A proline, its rigid ring set in a helix near the very start of the chain, marked the site on this target, a bacterial TfoX N-terminal domain-containing protein. Helical and strand residues around it formed a largely nonpolar surface with a few charged groups. The binder was a nanobody, and both chains are numbered sequentially here, with no antibody numbering scheme. Nothing below was measured: every structure and outcome is a prediction.

Target sequence: MRPEVVAFLCSLPEVYVRRMFGADCFLVGGRMFAFAYGGYLVLRLPGREYGEALALPGARPFYLRPGVPFGRWVEVPEDMAAADPAFPLARAAYEAVLAEGPQRERRGVRRRRHHPSRI

Starting nanobody: QVQLVESGGGLVQAGGSLRLSCAVSGRTLGNYFIGWFRQAPGKEREFVAGIHWPSGLSYVADSAKGRFTISRDNAKNSVYLQMDSLKPEDTALYYCAAKSLSSYYRVTTAEGYDYWGQGTQVTVSS

The predicted pose of the binder on its target:
């Protein structure tokens, strides 16, 4: 992972890193908003920024398996995501997740068929 | 205040190995990035490798990729630079430095590093 990407993500308030499924994952408030995989920065983006990210050269939906996108996750080549430490897509991913708050806190419910949000 | 002390430099033949250590004292590191820089005579300081202290995520510059490895030891409050397959071009004064990541994240240049060690000389003979 490029050091500028690490430094930027880790400078955001309350961000922490967990190693999950062979990837370095960036979390805030118990929710993952980014992870590093195979020369890509993979971001969980709101609908507006999701569309913008897909327009970048080399960007594509993150697939859970061939042909099956994994929600609103976009893989962006590190060269495109790390051009400047103030890059807006990674900040947008962080802000969107922060604004949602802890997903389970409001319900205290054992959800059926949660996706592997444990990555 | 944070103090950084480098050790492990010396004279080594080309193809040999050295392990540099950077001992951190004065206070427990928080959200810091620790970098190794080197400076050969007549040249500017050059980023070699760095590590994000809390997470252990690391990077090695292209000139040293595949030959150098950076690591940390939380218990000893230390960062290590393992240098293998050394070349005469690696001859330099090697510095350890620390930067707080509160609001500034350019880490591959010497700008903005808050604390610096005294340096340890590495000399690689042909």
């Amino acid at each position: 992972m490029r050091p500028e990407v690490v430094a930027f993500l880790c400078s955001l308030p309350e961000v922490y890193v967990r190693r999950m499924f062979g990837a370095d994952c960036f979390l805030v408030g118990g929710r993952m908003f980014a992870f590093a995989y195979g020369g890509y920065l993979v971001l969980r983006l709101p609908g507006r920024e999701y569309g913008e990210a897909l327009a970048l050269p080399g960007a594509r939906p993150f697939y859970l398996r061939p042909g099956v996108p994994f929600g609103r996750w976009v893989e962006v080549p590190e060269d495109m995501a790390a051009a400047d430490p103030a890059f807006p897509l990674a900040r947008a991913a962080y802000e969107a997740v922060l604004a949602e708050g802890p997903q389970r806190e409001r319900r205290g419910v054992r959800r059926r068929r949660h996706h592997p949000s444990r990555i | 205040q944070v103090q950084l002390v480098e050790s492990g430099g010396g004279l080594v033949q080309a193809g040999g190995s050295l392990r540099l250590s950077c001992a951190v004292s004065g206070r427990t590191l928080g959200n810091y990035f620790i970098g190794w820089f080197r400076q050969a005579p007549g040249k500017e300081r050059e980023f070699v490798a760095g590590i994000h202290w809390p997470s252990g995520l690391s990077y090695v510059a292209d000139s040293a990729k595949g030959r150098f490895t950076i690591s940390r030891d939380n218990a000893k409050n230390s960062v290590y630079l393992q240098m293998d397959s050394l070349k005469p071009e690696d001859t330099a004064l090697y510095y350890c430095a620390a930067k707080s990541l509160s609001s500034y994240y350019r880490v591959t240049t010497a700008e903005g590093y808050d604390y610096w060690g005294q340096g340890t000389q590495v000399t690689v003979s042909s």

In the starting model, the nanobody's CDR1 loop hydrogen-bonded through Asn31 to the backbone of target Cys10. In CDR2, His52 lay against target Val6 and Cys10, Ser55 met Val17, Leu57 reached Val6, Val17, Asp24 and Phe26, and Tyr59 touched the proline, Pro3. The CDR3 residues Leu101, Tyr105, Val107 and Thr108 followed the target helix from Pro3 to Ser11. Each mutant was built from, and compared with, the baseline, meaning the best design up to that point. All swaps were in the nanobody.

The first mutant combined L57T, L101Y and Y105A, and the predicted effect was strongly negative. Leu57 had covered the target patch around Val17 and Phe26, Leu101 had rested on Ala7 and Ser11, and Tyr105 on Ala7 and Phe8. No reliable binding pose emerged, so the new contacts were unknown. With three side chains altered together, none could be singled out.

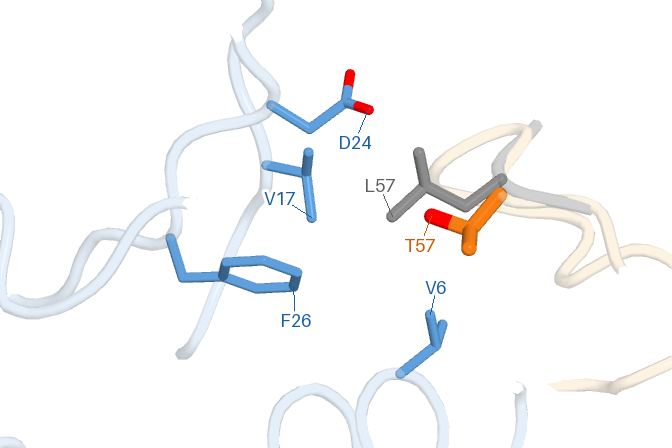
L57T laid onto the earlier pose near target Val6, Val17, Asp24 and Phe26, with the old side chain gray, the new one orange and target residues blue. In every panel, a dashed line is a polar contact in that particular model; the text counts only contacts that most of the models share.

S55K, Y59D and Y105W together also had a large negative predicted effect. The first two swaps put charges where the nanobody had touched nonpolar target residues, Val17 and Pro3, while the third enlarged the ring beside Ala7 and Phe8. Either the charges or the bulk might have been costly, but the complex was too uncertain to tell.

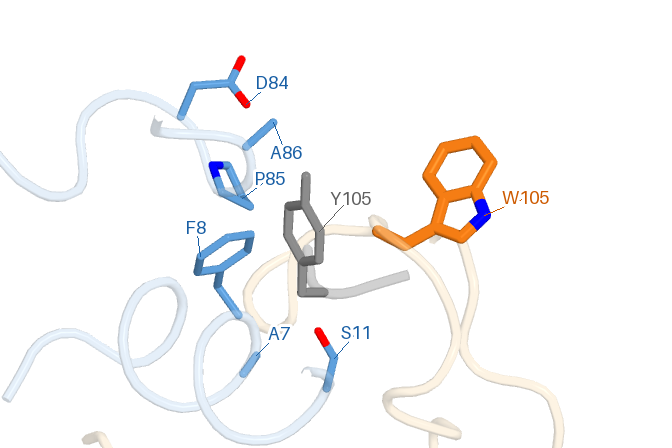
Y105W laid onto the earlier pose, with target Ala7, Phe8, Ser11 and Asp84 to Ala86.

For Y105N alone, the predicted effect was positive. The tyrosine had leaned on target Ala7 and Phe8, whereas the smaller asparagine only grazed Ala7. Meanwhile its CDR3 neighbor, Tyr104, gained contact with Ala7. Removing one ring may have let the adjacent ring settle against the helix, a reminder that a residue touching the target is not always the best occupant of that space. This mutant became the baseline.

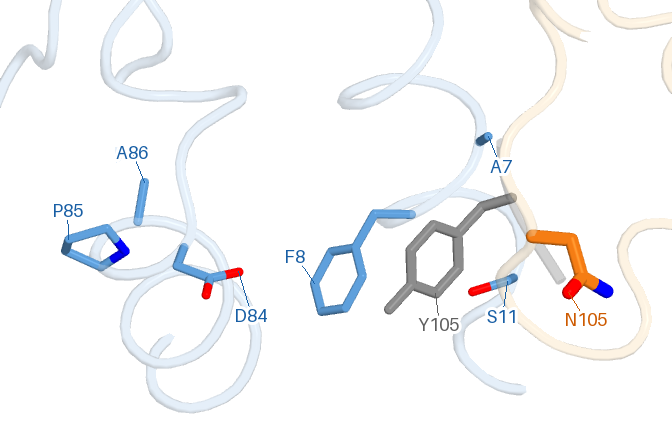
Y105N beside target Ala7, Phe8, Ser11 and Asp84 to Ala86.

Tried by itself, L57T proved sharply negative in the prediction. The leucine's contacts with target Val6, Val17, Asp24 and Phe26 gave way to a model with no dependable placement of the nanobody. Threonine is shorter and carries a hydroxyl, so it probably could not cover this mostly greasy patch. This swap could have been enough to account for the first mutant's result.

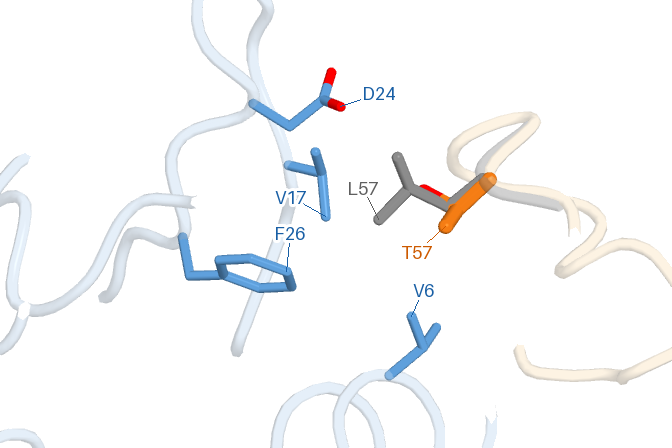
L57T laid onto the earlier pose, facing target Val6, Val17, Asp24 and Phe26.

Pairing T108S with T109L gave a strongly negative predicted effect. In the baseline, Thr108 touched target Pro3 and hydrogen-bonded to Glu4, while Thr109 had no consistent contact. The mutant could not be placed with confidence. Serine keeps a hydroxyl, which cast some suspicion on the leucine and its influence on the CDR3 loop, but the swaps were not separated.

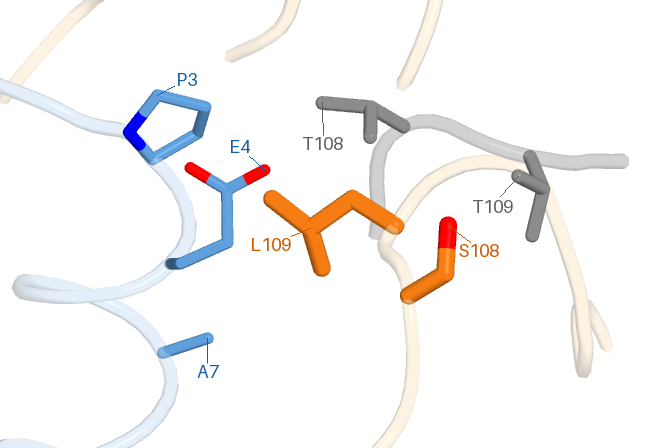
T108S and T109L laid onto the earlier pose, near target Pro3, Glu4 and Ala7.

The predicted effect of S103K was neutral. Serine and lysine alike only brushed target Ser11, suggesting that this CDR3 position lay at the rim, where a long charged side chain can stay in water. The backbone of nanobody Tyr104 gained a hydrogen bond to Ser11 without any clear benefit, and the baseline was unchanged.

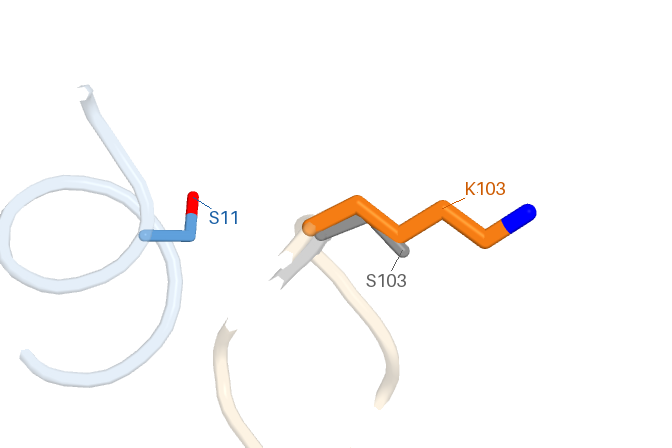
S103K next to target Ser11.

A mutant carrying L57I, S103K and N105R came out positive in the prediction. Isoleucine kept leucine's contacts with target Val6, Val17, Asp24 and Phe26, offering the same nonpolar bulk with different branching. Lys103 still skimmed Ser11, Arg105 skimmed Ala7 as the asparagine had, and the Tyr104 backbone bond to Ser11 reappeared. Since S103K alone had been neutral, the gain presumably involved one or both of the other swaps, although the contacts did not explain it. All three entered the baseline.

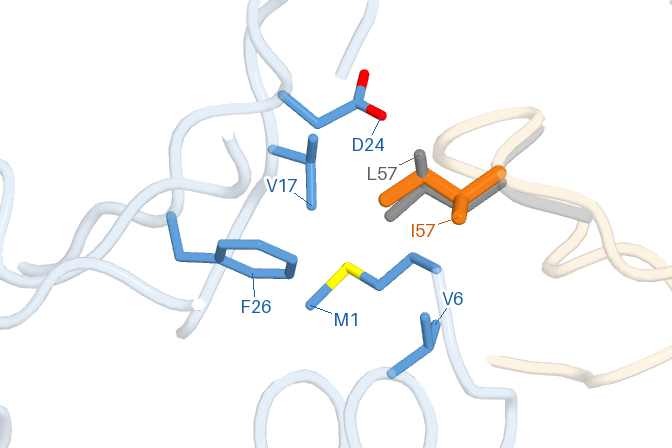
L57I among target Met1, Val6, Val17, Asp24 and Phe26.

With K99A and T108S, the predicted effect was positive as well. Position 99 in CDR3 had no lasting target contact as either lysine or alanine. Ser108 kept the hydrogen bond to target Glu4 but, lacking threonine's methyl group, lost the contact with Pro3. The Tyr104 backbone bond to Ser11 also disappeared. These losses did not account for an improvement, which may have arisen within the loop itself. Both swaps were carried forward, and their success made T109L a likelier source of the earlier setback, though the baseline had changed since then.

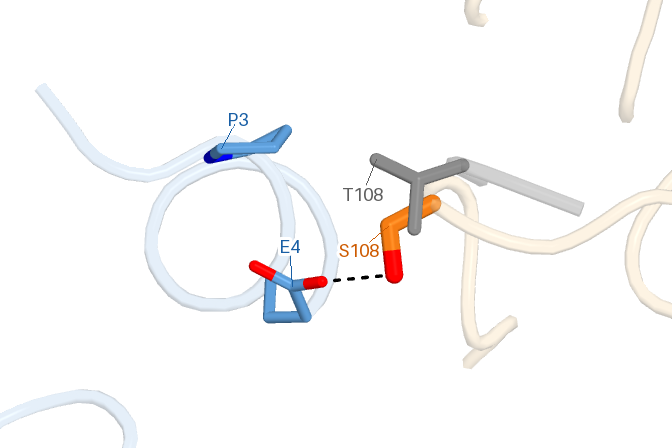
T108S with target Pro3 and Glu4.

S55M, I57F and S102V were heavily negative in their combined predicted effect. Met55 touched target Val17 as serine had, and Val102 remained at the fringe of Ser11. Phe57 retained the isoleucine's partners and added target Met1 and Cys10, but the nanobody shifted its pose. The ring may have been too large to fit without displacing the rest of the interface, though the other swaps could have contributed. Touching more of the target did not make a better design.

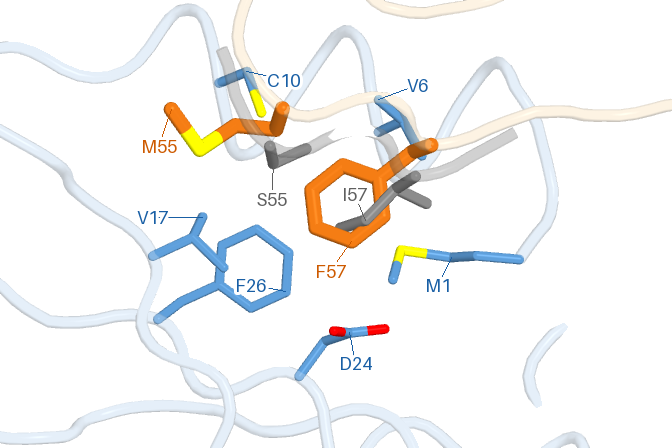
I57F and S55M with target Met1, Val6, Cys10, Val17, Asp24 and Phe26.

The prediction for F33I, Y104Q and V107A was likewise very negative. In the baseline, Phe33 of CDR1 rested on target Pro3, Tyr104 lay against Ala7, Phe8 and Phe87, and Val107 bridged Pro3 and Ala7. Each swap removed nonpolar surface facing the helix, and no trustworthy pose remained. The combined loss of packing was a plausible cause, with each residue's share unknown.

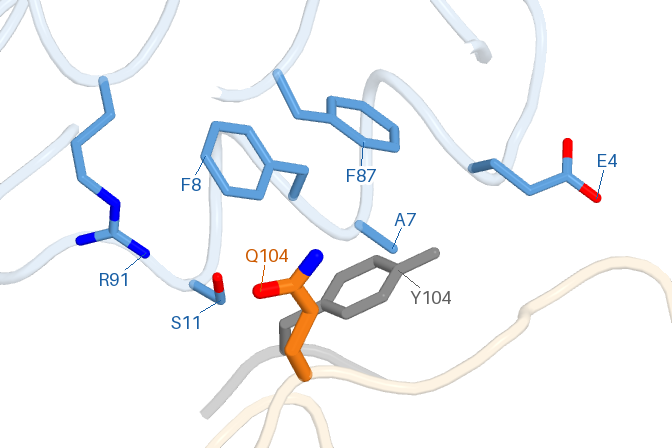
Y104Q near target Glu4, Ala7, Phe8, Ser11, Phe87 and Arg91.

A single swap, H52F, had a large negative predicted effect. Phenylalanine touched target Val6 and Cys10 just as histidine had, but nanobody Phe33 lost its contact with Pro3. The slightly larger ring, lacking histidine's polar nitrogens, may have disturbed the arrangement of neighboring binder residues. Facing a nonpolar surface was evidently not enough to make a more hydrophobic side chain preferable.

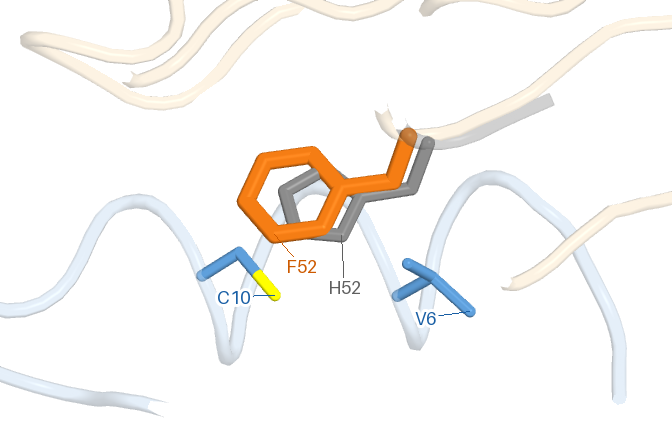
H52F against target Val6 and Cys10.

I57K, too, was strongly negative in its predicted effect. The lysine formed a salt bridge with target Asp24, and the backbone of nanobody Ser108 gained a hydrogen bond to Glu4. However, the isoleucine's contacts with Val6, Val17 and Phe26 were gone. An ion pair near the surface competes with water, and it apparently could not repay the loss of that hydrophobic packing.

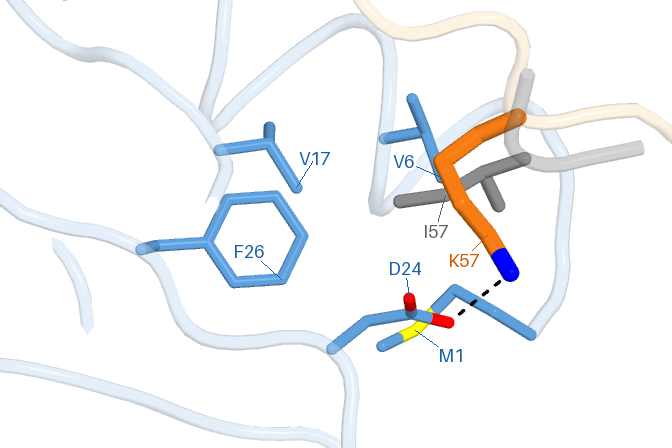
I57K with target Met1, Val6, Val17, Asp24 and Phe26.

Combining I57T, S58K and L101Y produced a severely negative predicted effect. Ile57 had covered the patch around target Phe26, Ser58 had only brushed Met1, and Leu101 had lain on Ala7 and Ser11. The mutant had no convincing pose. Threonine at 57 had already been damaging alone, so the result said little about the other swaps.

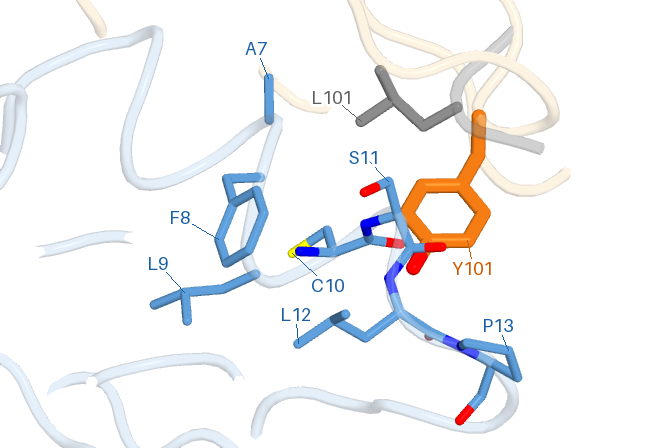
L101Y laid onto the earlier pose, beside target residues Ala7 through Pro13.

With only I57T and L101Y, the predicted effect remained strongly negative. Again the model gave no secure placement, so S58K was not needed for the decline. Tyrosine might have been too bulky for the space Leu101 filled by target Ala7 and Ser11, but it never appeared without Thr57, leaving its own effect unresolved.

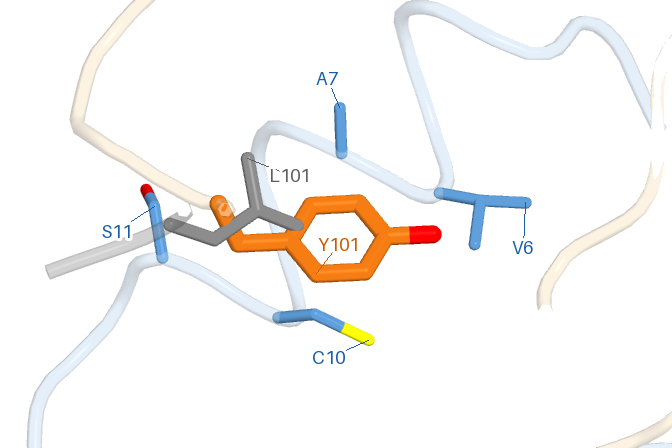
L101Y with target Val6, Ala7, Cys10 and Ser11.

Y104S with S108D was plainly negative in the prediction. Where Tyr104 had nestled against target Ala7, Phe8 and Phe87, serine made only glancing contact with Phe8 and Ser11. Asp108 replaced a hydrogen bond to target Glu4 with a nearby like charge. Lost aromatic packing and charge repulsion were both reasonable explanations, and this mutant could not distinguish them.

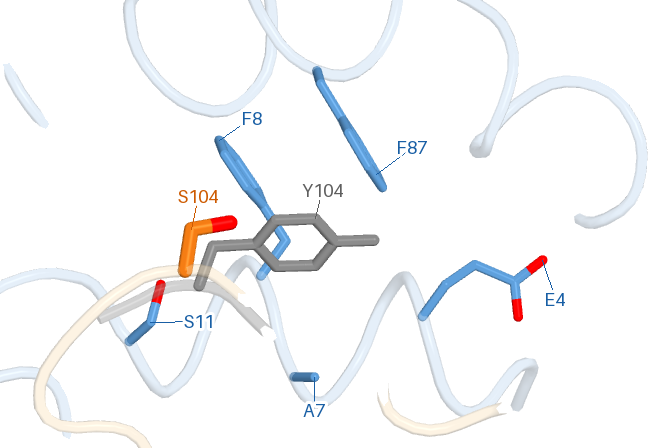
Y104S near target Glu4, Ala7, Phe8, Ser11 and Phe87.

S108K left the prediction essentially unchanged. The lysine traded serine's hydrogen bond for a salt bridge with target Glu4 and also lay against Pro3 and Glu4. The cost of restraining and partly dehydrating a flexible, charged side chain may have offset those gains. Ser108 stayed in the baseline.

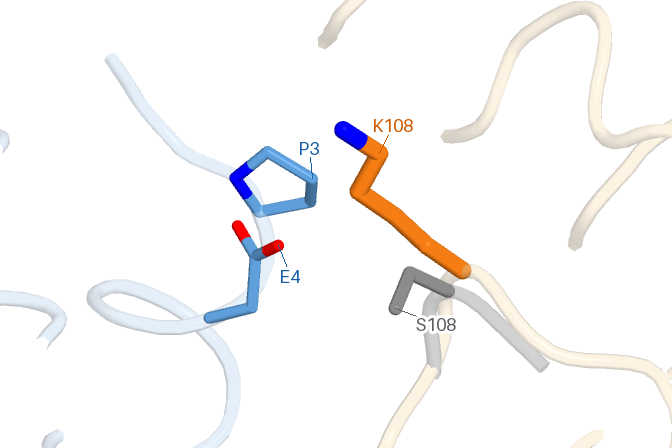
S108K beside target Pro3 and Glu4.

The best design overall was therefore the one reached with K99A and T108S, which also carried L57I, S103K and Y105R, the latter by way of asparagine. Its predicted effect relative to the starting nanobody was strongly positive, and its interface was modelled with confidence.

Final nanobody: QVQLVESGGGLVQAGGSLRLSCAVSGRTLGNYFIGWFRQAPGKEREFVAGIHWPSGISYVADSAKGRFTISRDNAKNSVYLQMDSLKPEDTALYYCAAASLSKYRRVSTAEGYDYWGQGTQVTVSS

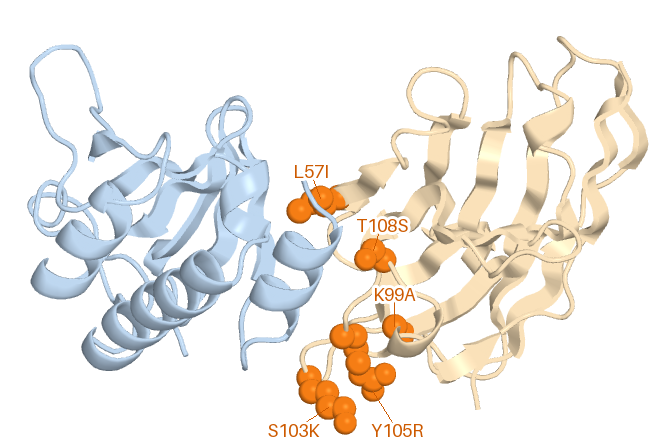
The whole final complex, with the target pale blue, the nanobody pale orange and side chains that differ from the start shown as orange spheres.

For this target, the predictions favored a medium-sized aliphatic side chain at binder position 57, isoleucine or leucine, covering target Val6, Val17 and Phe26 beside Asp24. They favored histidine over phenylalanine at 52, and a hydroxyl or lysine at 108 to meet target Glu4. The best model also surrounded target Pro3 with Phe33, framework Phe47, Tyr59 and Val107, laid Leu101 and Tyr104 along the helix, and kept the Asn31 bond to Cys10, although none of these residues was tested alone. Binder positions 103 and 105 accepted polar or positively charged side chains, with asparagine preferred to tyrosine at 105. The clearest things to avoid were threonine or lysine at 57 and phenylalanine at 52. With less certainty, the predictions also argued against a large ring at 57, an acid facing Glu4, and stripping the aromatic ring from 104.